# A minibinder against a Veg protein: contacts along a strand-and-loop face

The target is a Veg protein known from a marine sediment metagenome, and the sequence may be one domain of it. The binder is an 87-residue helical minibinder.

Target sequence: MPITVKERFRIMERIKDKLENLIGKKVRIRANKGRKVIIEREGQIEELYTNIFVVKVYERGKRVSRASFNFADILTGIVKISSINKDEDFFPWLSE

Starting binder sequence: SREEVIRRLEELRDQAVRIARENGFSEEDISQFANADLRSNPESQRQYVDMLADLFEYLEKQGGISDEERRRRFERLVREIRELLDQ

In silico complex, binder last:
Amino acid sequence: MPITVKERFRIMERIKDKLENLIGKKVRIRANKGRKVIIEREGQIEELYTNIFVVKVYERGKRVSRASFNFADILTGIVKISSINKDEDFFPWLSE
Amino acid sequence: SREEVIRRLEELRDQAVRIARENGFSEEDISQFANADLRSNPESQRQYVDMLADLFEYLEKQGGISDEERRRRFERLVREIRELLDQ
């Protein structure tokens, strides 16, 4: 795991910058809950804070709920954000 | 002390769960922070506090915290835990 503190900071800023450009846009969110449990939902990124971002999650029956996610979970791959239309990962460079 | 930090983290978690539930978070999404390992190392404990402080800021901005006593209690807990961890 040869990521320096400085490199981790740059990567986290890059993640935040990308998510900021996605505010208000519909996204697909896949979360790995452990034990091979994958939860996939659609929503709209609402706001970013220092350590988390908040999503308005679309539920069945036109209900809406809220969820928060750590930016660090995107870095580690526990959470993956992709476009709804293209199913394209917004952070493909993290796997390199 | 370590047990004092854990006790206060449990109290903060319980307050955060209550407030989030009242403000449109589903039980599945609440479980993401409700089931955190509070007996972890101090750095992980600090990150947990910072995450909940961000969540509280969001909920406050949305008008979801109408009780001034609840607001003061949450803010006090955050401050006290940070002070304990900064020793």
């Amino acid at each position: 795991m040869p990521i320096t503190v400085k490199e981790r900071f740059r990567i986290m800023e890059r993640i935040k910058d990308k998510l900021e450009n996605l505010i208000g846009k519909k996204v697909r969110i896949r979360a790995n809950k452990g034990r091979k449990v994958i939860i996939e939902r659609e929503g709209q990124i609402e706001e970013l804070y220092t350590n988390i971002f908040v999503v308005k999650v679309y539920e069945r029956g036109k209900r809406v709920s809220r969820a928060s996610f750590n930016f660090a979970d995107i870095l580690t791959g526990i959470v993956k954000i992709s476009s709804i239309n293209k199913d394209e990962d917004f952070f493909p460079w993290l796997s390199e | 002390s370590r047990e004092e930090v854990i006790r206060r983290l449990e109290e903060l978690r319980d307050q955060a769960v209550r407030i989030a539930r009242e403000n449109g978070f589903s039980e599945e999404d609440i479980s993401q922070f409700a089931n955190a390992d509070l007996r972890s190392n101090p750095e992980s404990q600090r990150q947990y506090v910072d995450m909940l402080a961000d969540l509280f800021e969001y909920l406050e901005k949305q008008g979801g915290i109408s009780d001034e006593e609840r607001r003061r209690r949450f803010e006090r807990l955050v401050r006290e835990i940070r002070e304990l961890l900064d020793q």

Every structure and every binding outcome here is computed; nothing has been measured.

## The site and the starting contacts

The binder sits on a face of the target made of strands and one loop. The strands supply Lys33, Ile39, Arg41, Glu46, Glu47, Ile52, Val54 and the run from Ser65 to Asn70; the loop supplies Tyr49, Thr50 and Asn51. The face is mixed: greasy patches lie beside both positive and negative charges.

In the starting model, the binder's first loop lies along the target's Arg66 and Ala67, with Gly24 sharing a backbone hydrogen bond with Arg66 and Phe25 resting on both residues. On helix 2, Glu28 lies against Ile39 and Asp29 forms a salt bridge with Arg41. On helix 3, Met51, Asp54, Glu57, Tyr58 and Lys61 cover the stretch from Glu46 to Ile52, with Tyr58 also reaching Val54 and Arg66.

## Helices 2 and 3 over the strands

The first design carries p.Asp29Asn/p.Tyr58Glu. In the parent sequence, Asp29 pairs with the target's Arg41 and touches Ala67, while Tyr58 hydrogen-bonds to Glu46 and Arg66 and lies against Glu46, Tyr49, Val54 and Arg66. Computed binding goes down sharply, and the parent stays. The model finds no reliable placement for the complex, so no new contacts can be read. A likely factor is charge: the pair removes a negative charge near Arg41 and adds one near Glu46, though the two effects cannot be separated.

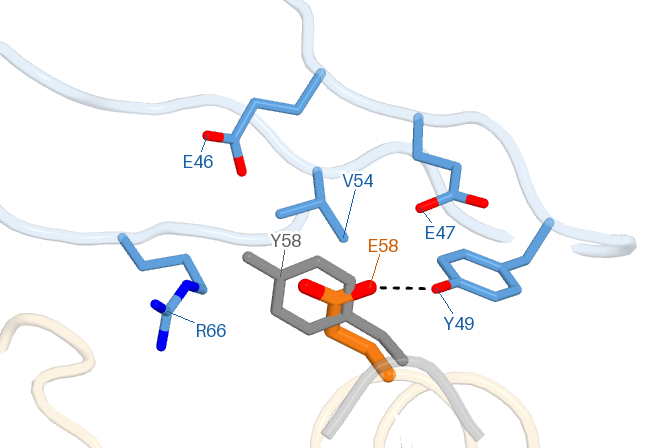
Close-up of p.Tyr58Glu with the target's Glu46, Glu47, Tyr49, Val54 and Arg66; the old side chain is gray, the new one orange and the target's residues blue. In every panel, a dashed line is a polar contact in that particular model; the discussion ignores those that don't recur across predictions.

The next design has p.Phe33Tyr, on helix 2. Phe33 has no steady contact with the target. Predicted affinity rises, and this design becomes the parent sequence. Tyr33 now hydrogen-bonds to the target's Ser68; elsewhere, Ser26 gains a backbone hydrogen bond with Arg66, and Glu28 a salt bridge with Arg41. The added hydroxyl probably helps by giving an aromatic side chain a polar partner.

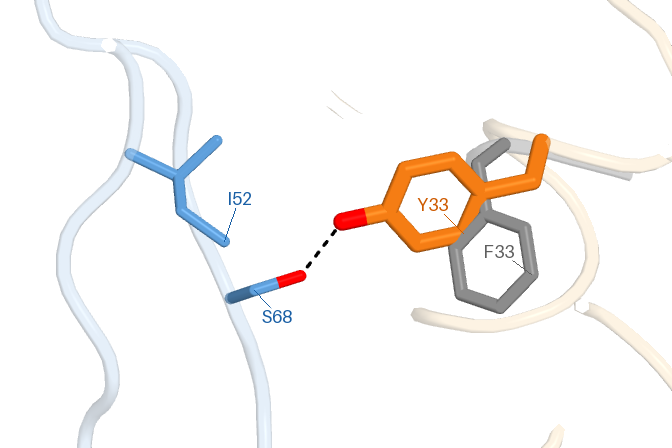
Close-up of p.Phe33Tyr with the target's Ile52 and Ser68.

Position 58 returns with p.Tyr58Trp, a single replacement. Tyr58 still holds its hydrogen bonds to the target's Glu46 and Arg66 and its packing around them. The design is less likely to bind, by the model, and is not carried forward. Trp58 keeps its packing on Tyr49, Val54 and Arg66 but loses both hydrogen bonds and the contact with Glu46. Aromatic surface alone seems not to replace the tyrosine's hydroxyl.

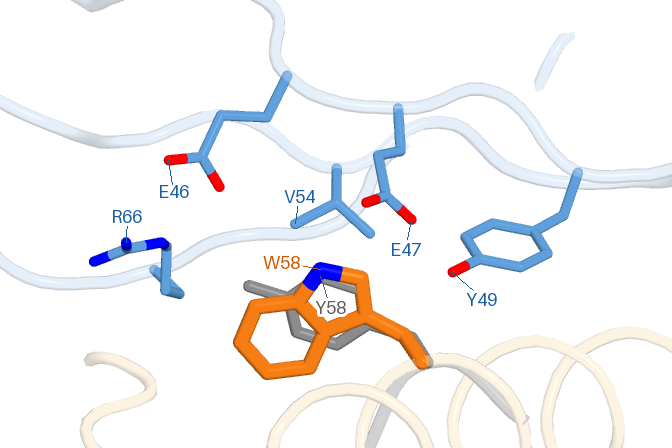
Close-up of p.Tyr58Trp with the target's Glu46, Glu47, Tyr49, Val54 and Arg66.

On helix 2, p.Glu28Phe replaces a residue that lies on the target's Ile39 and pairs with Arg41. It is expected to be a weaker binder, so the parent sequence is unchanged. Phe28 rests on Lys33 and Ile39, and the salt bridge is gone. The extra greasy contact probably does not repay the lost charge pair.

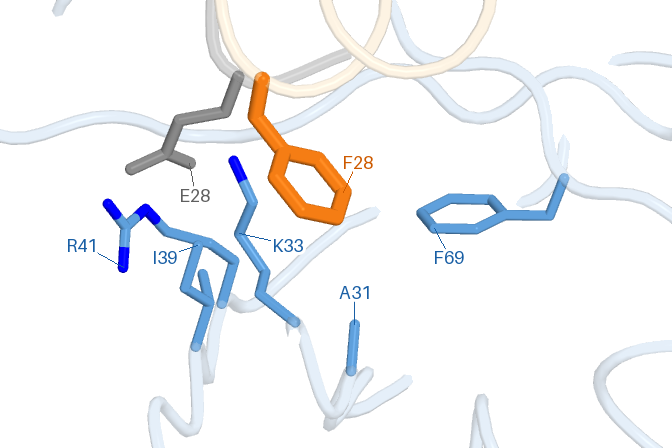
Close-up of p.Glu28Phe with the target's Ala31, Lys33, Ile39, Arg41 and Phe69.

## Helix 3 over the Tyr49 to Ile52 stretch

The replacement p.Leu55Tyr falls on helix 3, where Leu55 only grazes the target's Ile52. Predicted affinity falls steeply, and the parent is kept. No dependable pose emerges, so the contacts cannot explain the drop; tyrosine's greater size and polarity may suit this spot poorly.

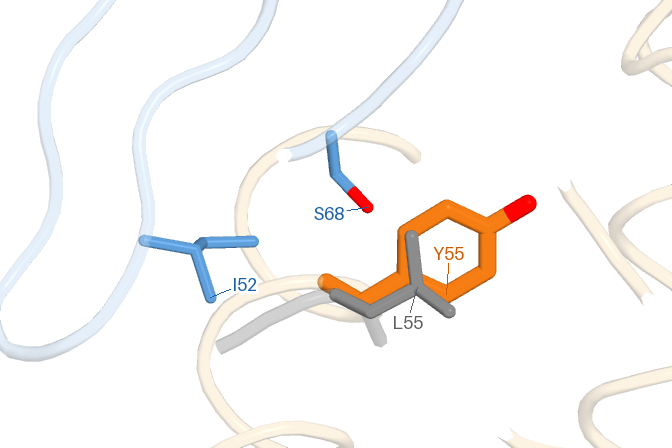
Close-up of p.Leu55Tyr with the target's Ile52 and Ser68.

Two helix 3 residues change together in p.Met51Phe/p.Tyr58Met. Met51 packs against the target's Ile52 and Asn70, and Tyr58 makes the hydrogen bonds and packing already described. Computed binding drops by a large margin, and the parent sequence stands. The interface is again not confidently placed. Methionine cannot supply the hydrogen bonds of Tyr58, which may contribute, but the share owed to Phe51 is unknown.

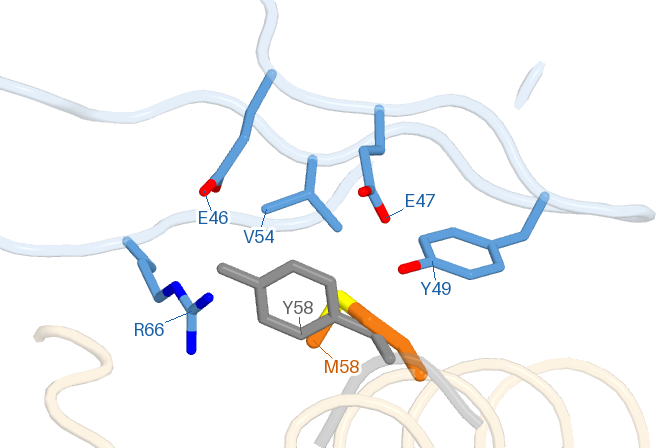
Close-up of p.Tyr58Met with the target's Glu46, Glu47, Tyr49, Val54 and Arg66.

Next comes p.Asp54Val. Asp54 lies against the target's Tyr49 and Ile52 and hydrogen-bonds to both the backbone and the side chain of Asn51. The design is much less likely to bind, by the model, and is set aside. It yields no trustworthy pose. Valine is close in size to aspartate but has no polar group to hold the loop, a plausible reason for the loss.

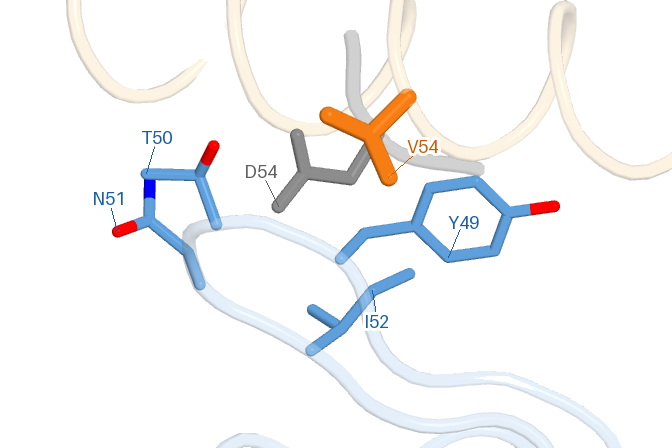
Close-up of p.Asp54Val with the target's Tyr49, Thr50, Asn51 and Ile52.

Another pair, p.Asp50Gly/p.Glu57Arg, changes two acidic residues of helix 3. Asp50 hardly meets the target's Asn51, and Glu57 packs on Tyr49. This design is expected to be a stronger binder, and both replacements enter the parent sequence. The backbone of Gly50 now hydrogen-bonds to Asn51, Arg57 still covers Tyr49, and Asp54 adds contact with Thr50. Less negative charge near a face that includes Glu46 and Glu47 may help, but the gain belongs to the pair.

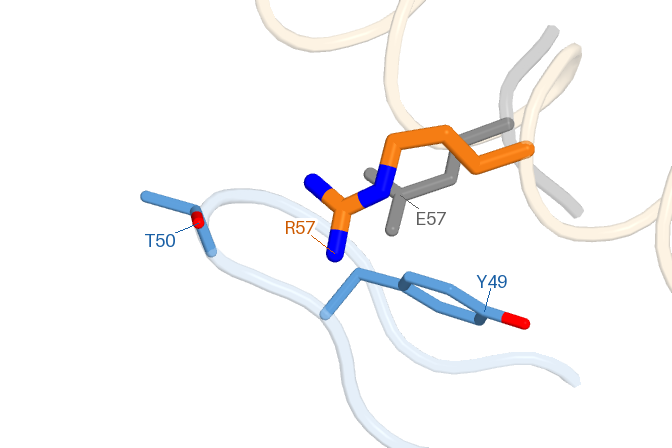
Close-up of p.Glu57Arg with the target's Tyr49 and Thr50.

## The target's loop and its Arg41 and Arg66 neighbors

The design p.Glu28Arg/p.Asp54Glu touches two sites at once. Glu28 pairs with the target's Arg41; Asp54 packs on Tyr49, Thr50 and Ile52 and hydrogen-bonds to the backbone of Thr50, Asn51 and Ile52 and to the side chain of Asn51. Predicted affinity falls far, and the parent remains. Glu54 keeps all of those contacts and adds packing on Asn51, whereas Arg28 sits close to Arg41. Gly50 loses its hydrogen bond to Asn51, and Lys61 its packing on Glu47. Repulsion between the two arginines is a likely contributor, though the pair leaves Glu54's effect open.

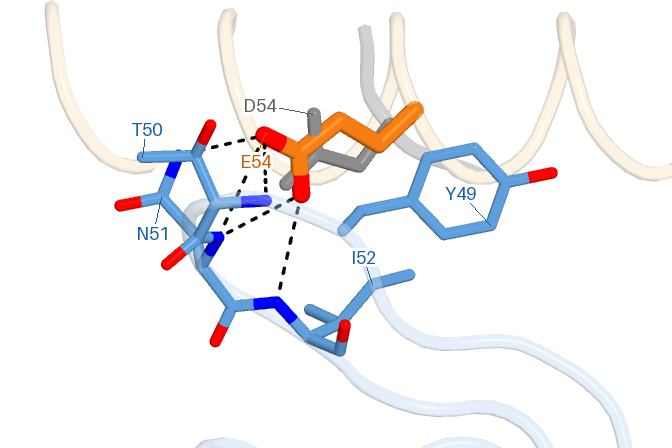
Close-up of p.Asp54Glu with the target's Tyr49, Thr50, Asn51 and Ile52.

In the first loop, p.Gly24Trp replaces a glycine whose backbone shares a hydrogen bond with that of the target's Arg66. Computed binding is essentially level, and the parent sequence is retained. Trp24 keeps the backbone bond, and Tyr58 gains packing on Arg66. Because the original contact is made by the backbone, it probably depends little on the side chain here.

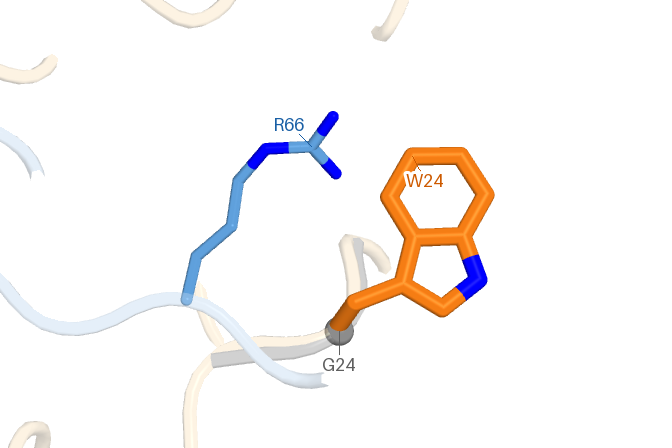
Close-up of p.Gly24Trp with the target's Arg66.

Asp54 changes alone in p.Asp54Thr, with the same set of loop contacts at stake. The design is expected to be a far weaker binder, and the parent does not move. The model gives no firm pose. Threonine can form hydrogen bonds, but it is uncharged and has just one hydroxyl, probably too little to replace the aspartate's network.

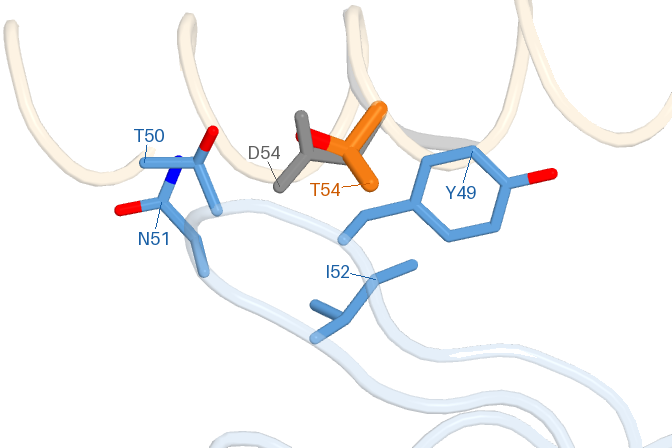
Close-up of p.Asp54Thr, laid onto the earlier design's pose, with the target's Tyr49, Thr50, Asn51 and Ile52.

The same aspartate is exchanged for an aromatic residue in p.Asp54Tyr. Once more the packing and hydrogen bonds to the target's loop are in question. Computed binding goes down heavily, and the parent is kept. No settled interface appears. Tyrosine is much bulkier than aspartate and lacks its charge, so both size and polarity may count against it.

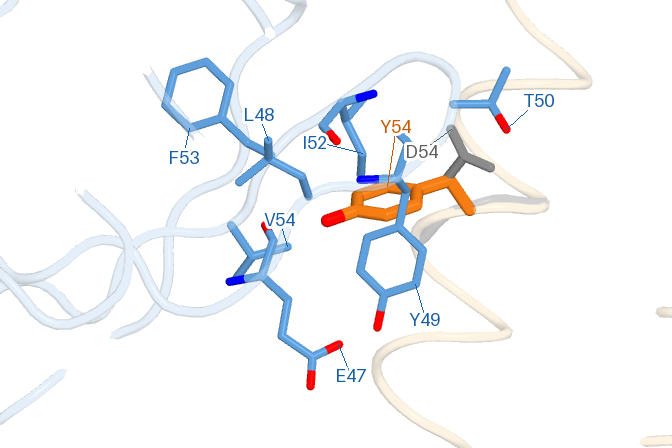
Close-up of p.Asp54Tyr, laid onto the earlier design's pose, with the target's Glu47, Leu48, Tyr49, Thr50, Ile52, Phe53 and Val54.

## The strand from Arg66 to Ser68

The replacement p.Phe25Tyr alters the loop residue that rests on the target's Arg66 and Ala67. The model makes it much less likely to bind, and the parent sequence holds. Tyr25 still packs on both residues, and Tyr58 gains contact with Arg66, but Gly24 loses its backbone hydrogen bond there. An added hydroxyl may be unwelcome in a greasy contact, yet these modest changes do not account for so large a drop.

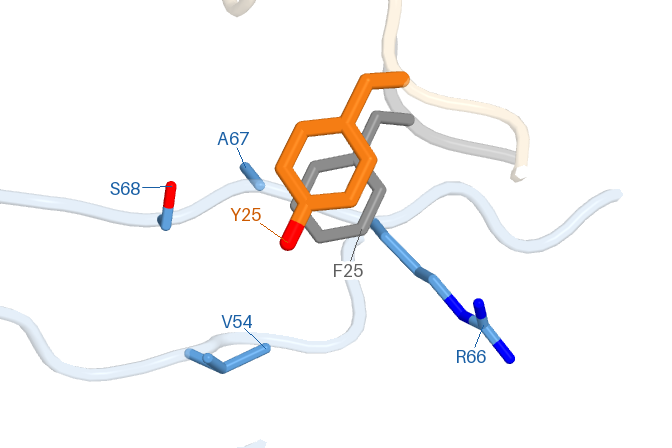
Close-up of p.Phe25Tyr with the target's Val54, Arg66, Ala67 and Ser68.

On helix 2, p.Asp29Ser replaces a residue that, in the current parent, packs on the target's Ala67 and hydrogen-bonds to both the backbone and the side chain of Ser68. Predicted affinity rises, and Ser29 is carried forward. It keeps the packing and the bond to the Ser68 backbone, while Gln32 now hydrogen-bonds to the Ser68 side chain. A small, neutral polar residue seems to suit this spot, perhaps because no charge has to be buried.

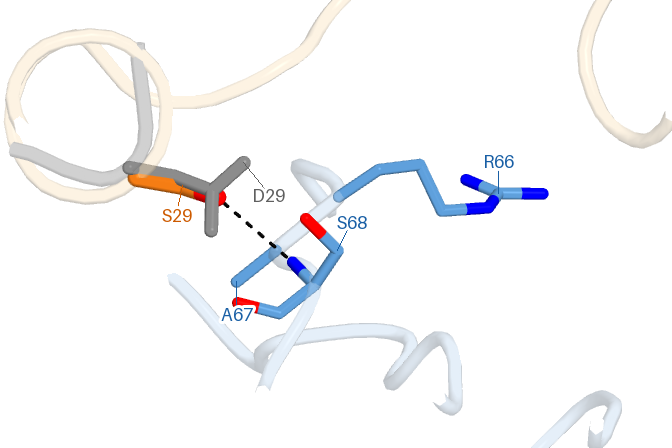
Close-up of p.Asp29Ser with the target's Arg66, Ala67 and Ser68.

The design p.Phe25Leu/p.Arg57Glu joins a loop replacement to a return to the original glutamate on helix 3. Phe25 covers the target's Arg66 and Ala67; Arg57 covers Tyr49. It is expected to be a weaker binder, and the parent stays. Leu25 reaches only Arg66, Glu57 still packs on Tyr49, and Gly24 loses its backbone hydrogen bond with Arg66. The smaller, non-aromatic leucine offers less surface, a possible cause, but the pair does not isolate it.

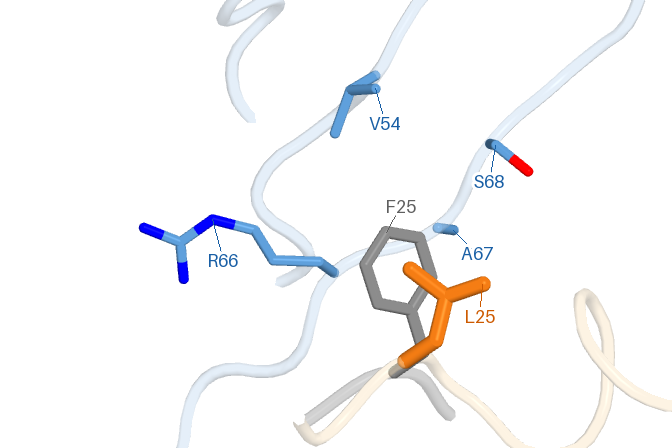
Close-up of p.Phe25Leu with the target's Val54, Arg66, Ala67 and Ser68.

## From the helix 2–helix 3 loop back to helix 2

In the loop between helices 2 and 3, p.Asn41Pro changes a residue with no steady contact with the target. Computed binding hardly shifts, and the parent is retained. Pro41 makes no steady contact either, which fits the flat result.

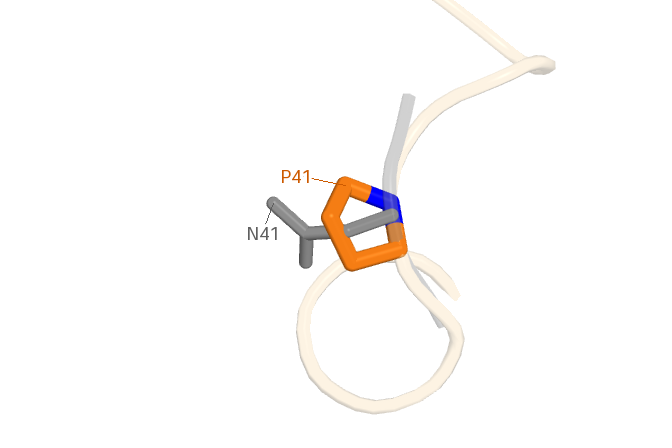
Close-up of p.Asn41Pro, with no target residue close enough to be drawn.

Near the start of helix 3, p.Gln47Phe replaces a side chain that just brushes the target's Asn70. The prediction is about even, so the parent sequence does not change. Phe47 packs on Asn51 and Asn70, and Tyr58 gains contact with Arg66, while Gly50 loses its backbone hydrogen bond to Asn51. New packing and a lost polar contact may roughly cancel.

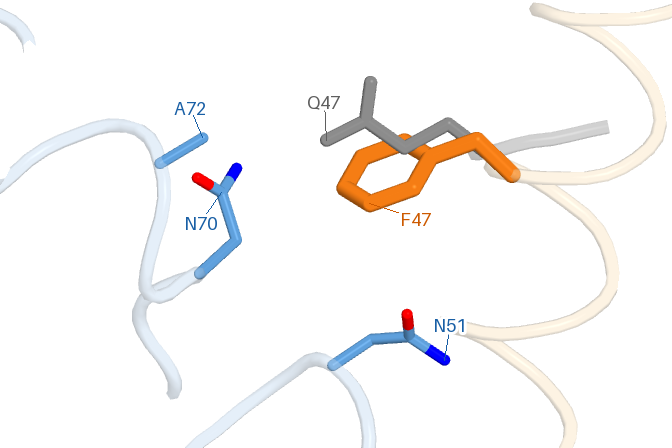
Close-up of p.Gln47Phe with the target's Asn51, Asn70 and Ala72.

Position 29 is revisited with p.Ser29Ile. Ser29 packs on the target's Ala67 and hydrogen-bonds to the backbone of Ser68. Predicted affinity falls, and Ser29 remains. Ile29 keeps the contact with Ala67 but cannot form the hydrogen bond, and Gln32 loses its own bonds to Ser68. The loss of polar contact is the likely reason.

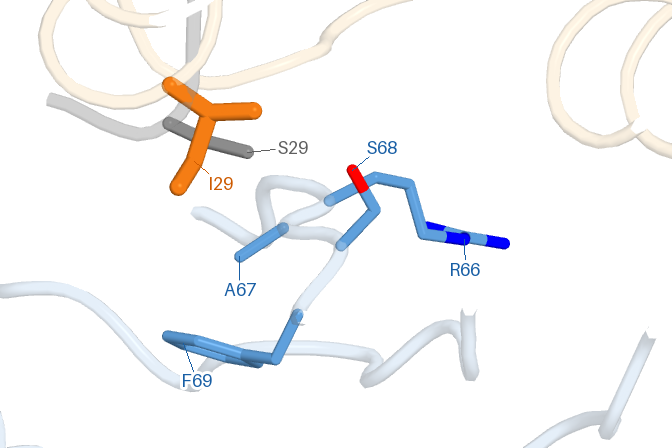
Close-up of p.Ser29Ile with the target's Arg66, Ala67, Ser68 and Phe69.

The replacement p.Glu28Asp shortens the acid that pairs with the target's Arg41. The model sees no real difference, and the parent sequence is kept. Asp28 holds the same salt bridge, so the negative charge appears to matter more than the side chain's length.

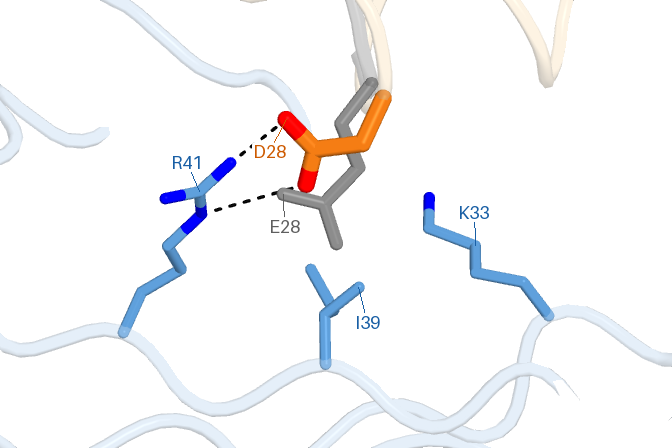
Close-up of p.Glu28Asp with the target's Lys33, Ile39 and Arg41.

## The final complex

The best design overall is the parent sequence left standing here: the starting binder with p.Phe33Tyr, p.Asp50Gly/p.Glu57Arg and p.Asp29Ser. It is predicted to bind far better than the start, with a confidently modelled interface.

Final binder sequence: SREEVIRRLEELRDQAVRIARENGFSEESISQYANADLRSNPESQRQYVGMLADLFRYLEKQGGISDEERRRRFERLVREIRELLDQ

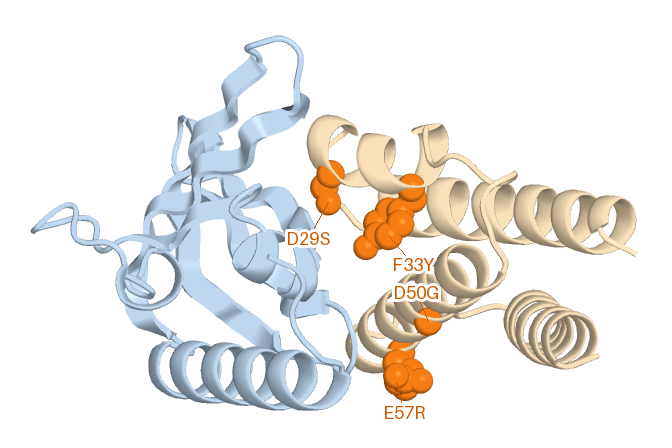
The whole final complex, with the target pale blue, the binder pale orange and the side chains that differ from the start shown as orange spheres.

## What this target wants from a binder

The predictions favor a binder that matches this mixed face residue by residue. Against the target's loop, position 54 is the most demanding: aspartate serves best, and valine, threonine and tyrosine each cost a great deal on their own. Glutamate keeps the contacts, but it was tried only beside an unfavorable arginine at 28, so it remains open. Position 58 favors tyrosine, which combines aromatic surface with hydrogen bonds to Glu46 and Arg66; tryptophan alone is predicted to be worse, and glutamate and methionine fail in company with other changes.

Facing Arg41, position 28 wants an acid of either length, not phenylalanine, and probably not arginine. Along the Arg66 to Ser68 strand, position 25 favors phenylalanine, with tyrosine clearly disfavored and leucine doubtful. Position 29 suits serine better than aspartate or isoleucine, and tyrosine at 33 adds a useful polar contact with Ser68. Glycine at 50 and arginine at 57 are favored as a pair, without telling which matters more. Leucine at 55 is best left alone, while positions 24, 41 and 47 tolerate the single changes tried.

What to avoid, then, is greasy bulk where a polar or charged contact is already in place, like charges set against Arg41, and the loss of Asp54's hold on the loop. These remain computed preferences, and only experiment can show whether any of these designs binds.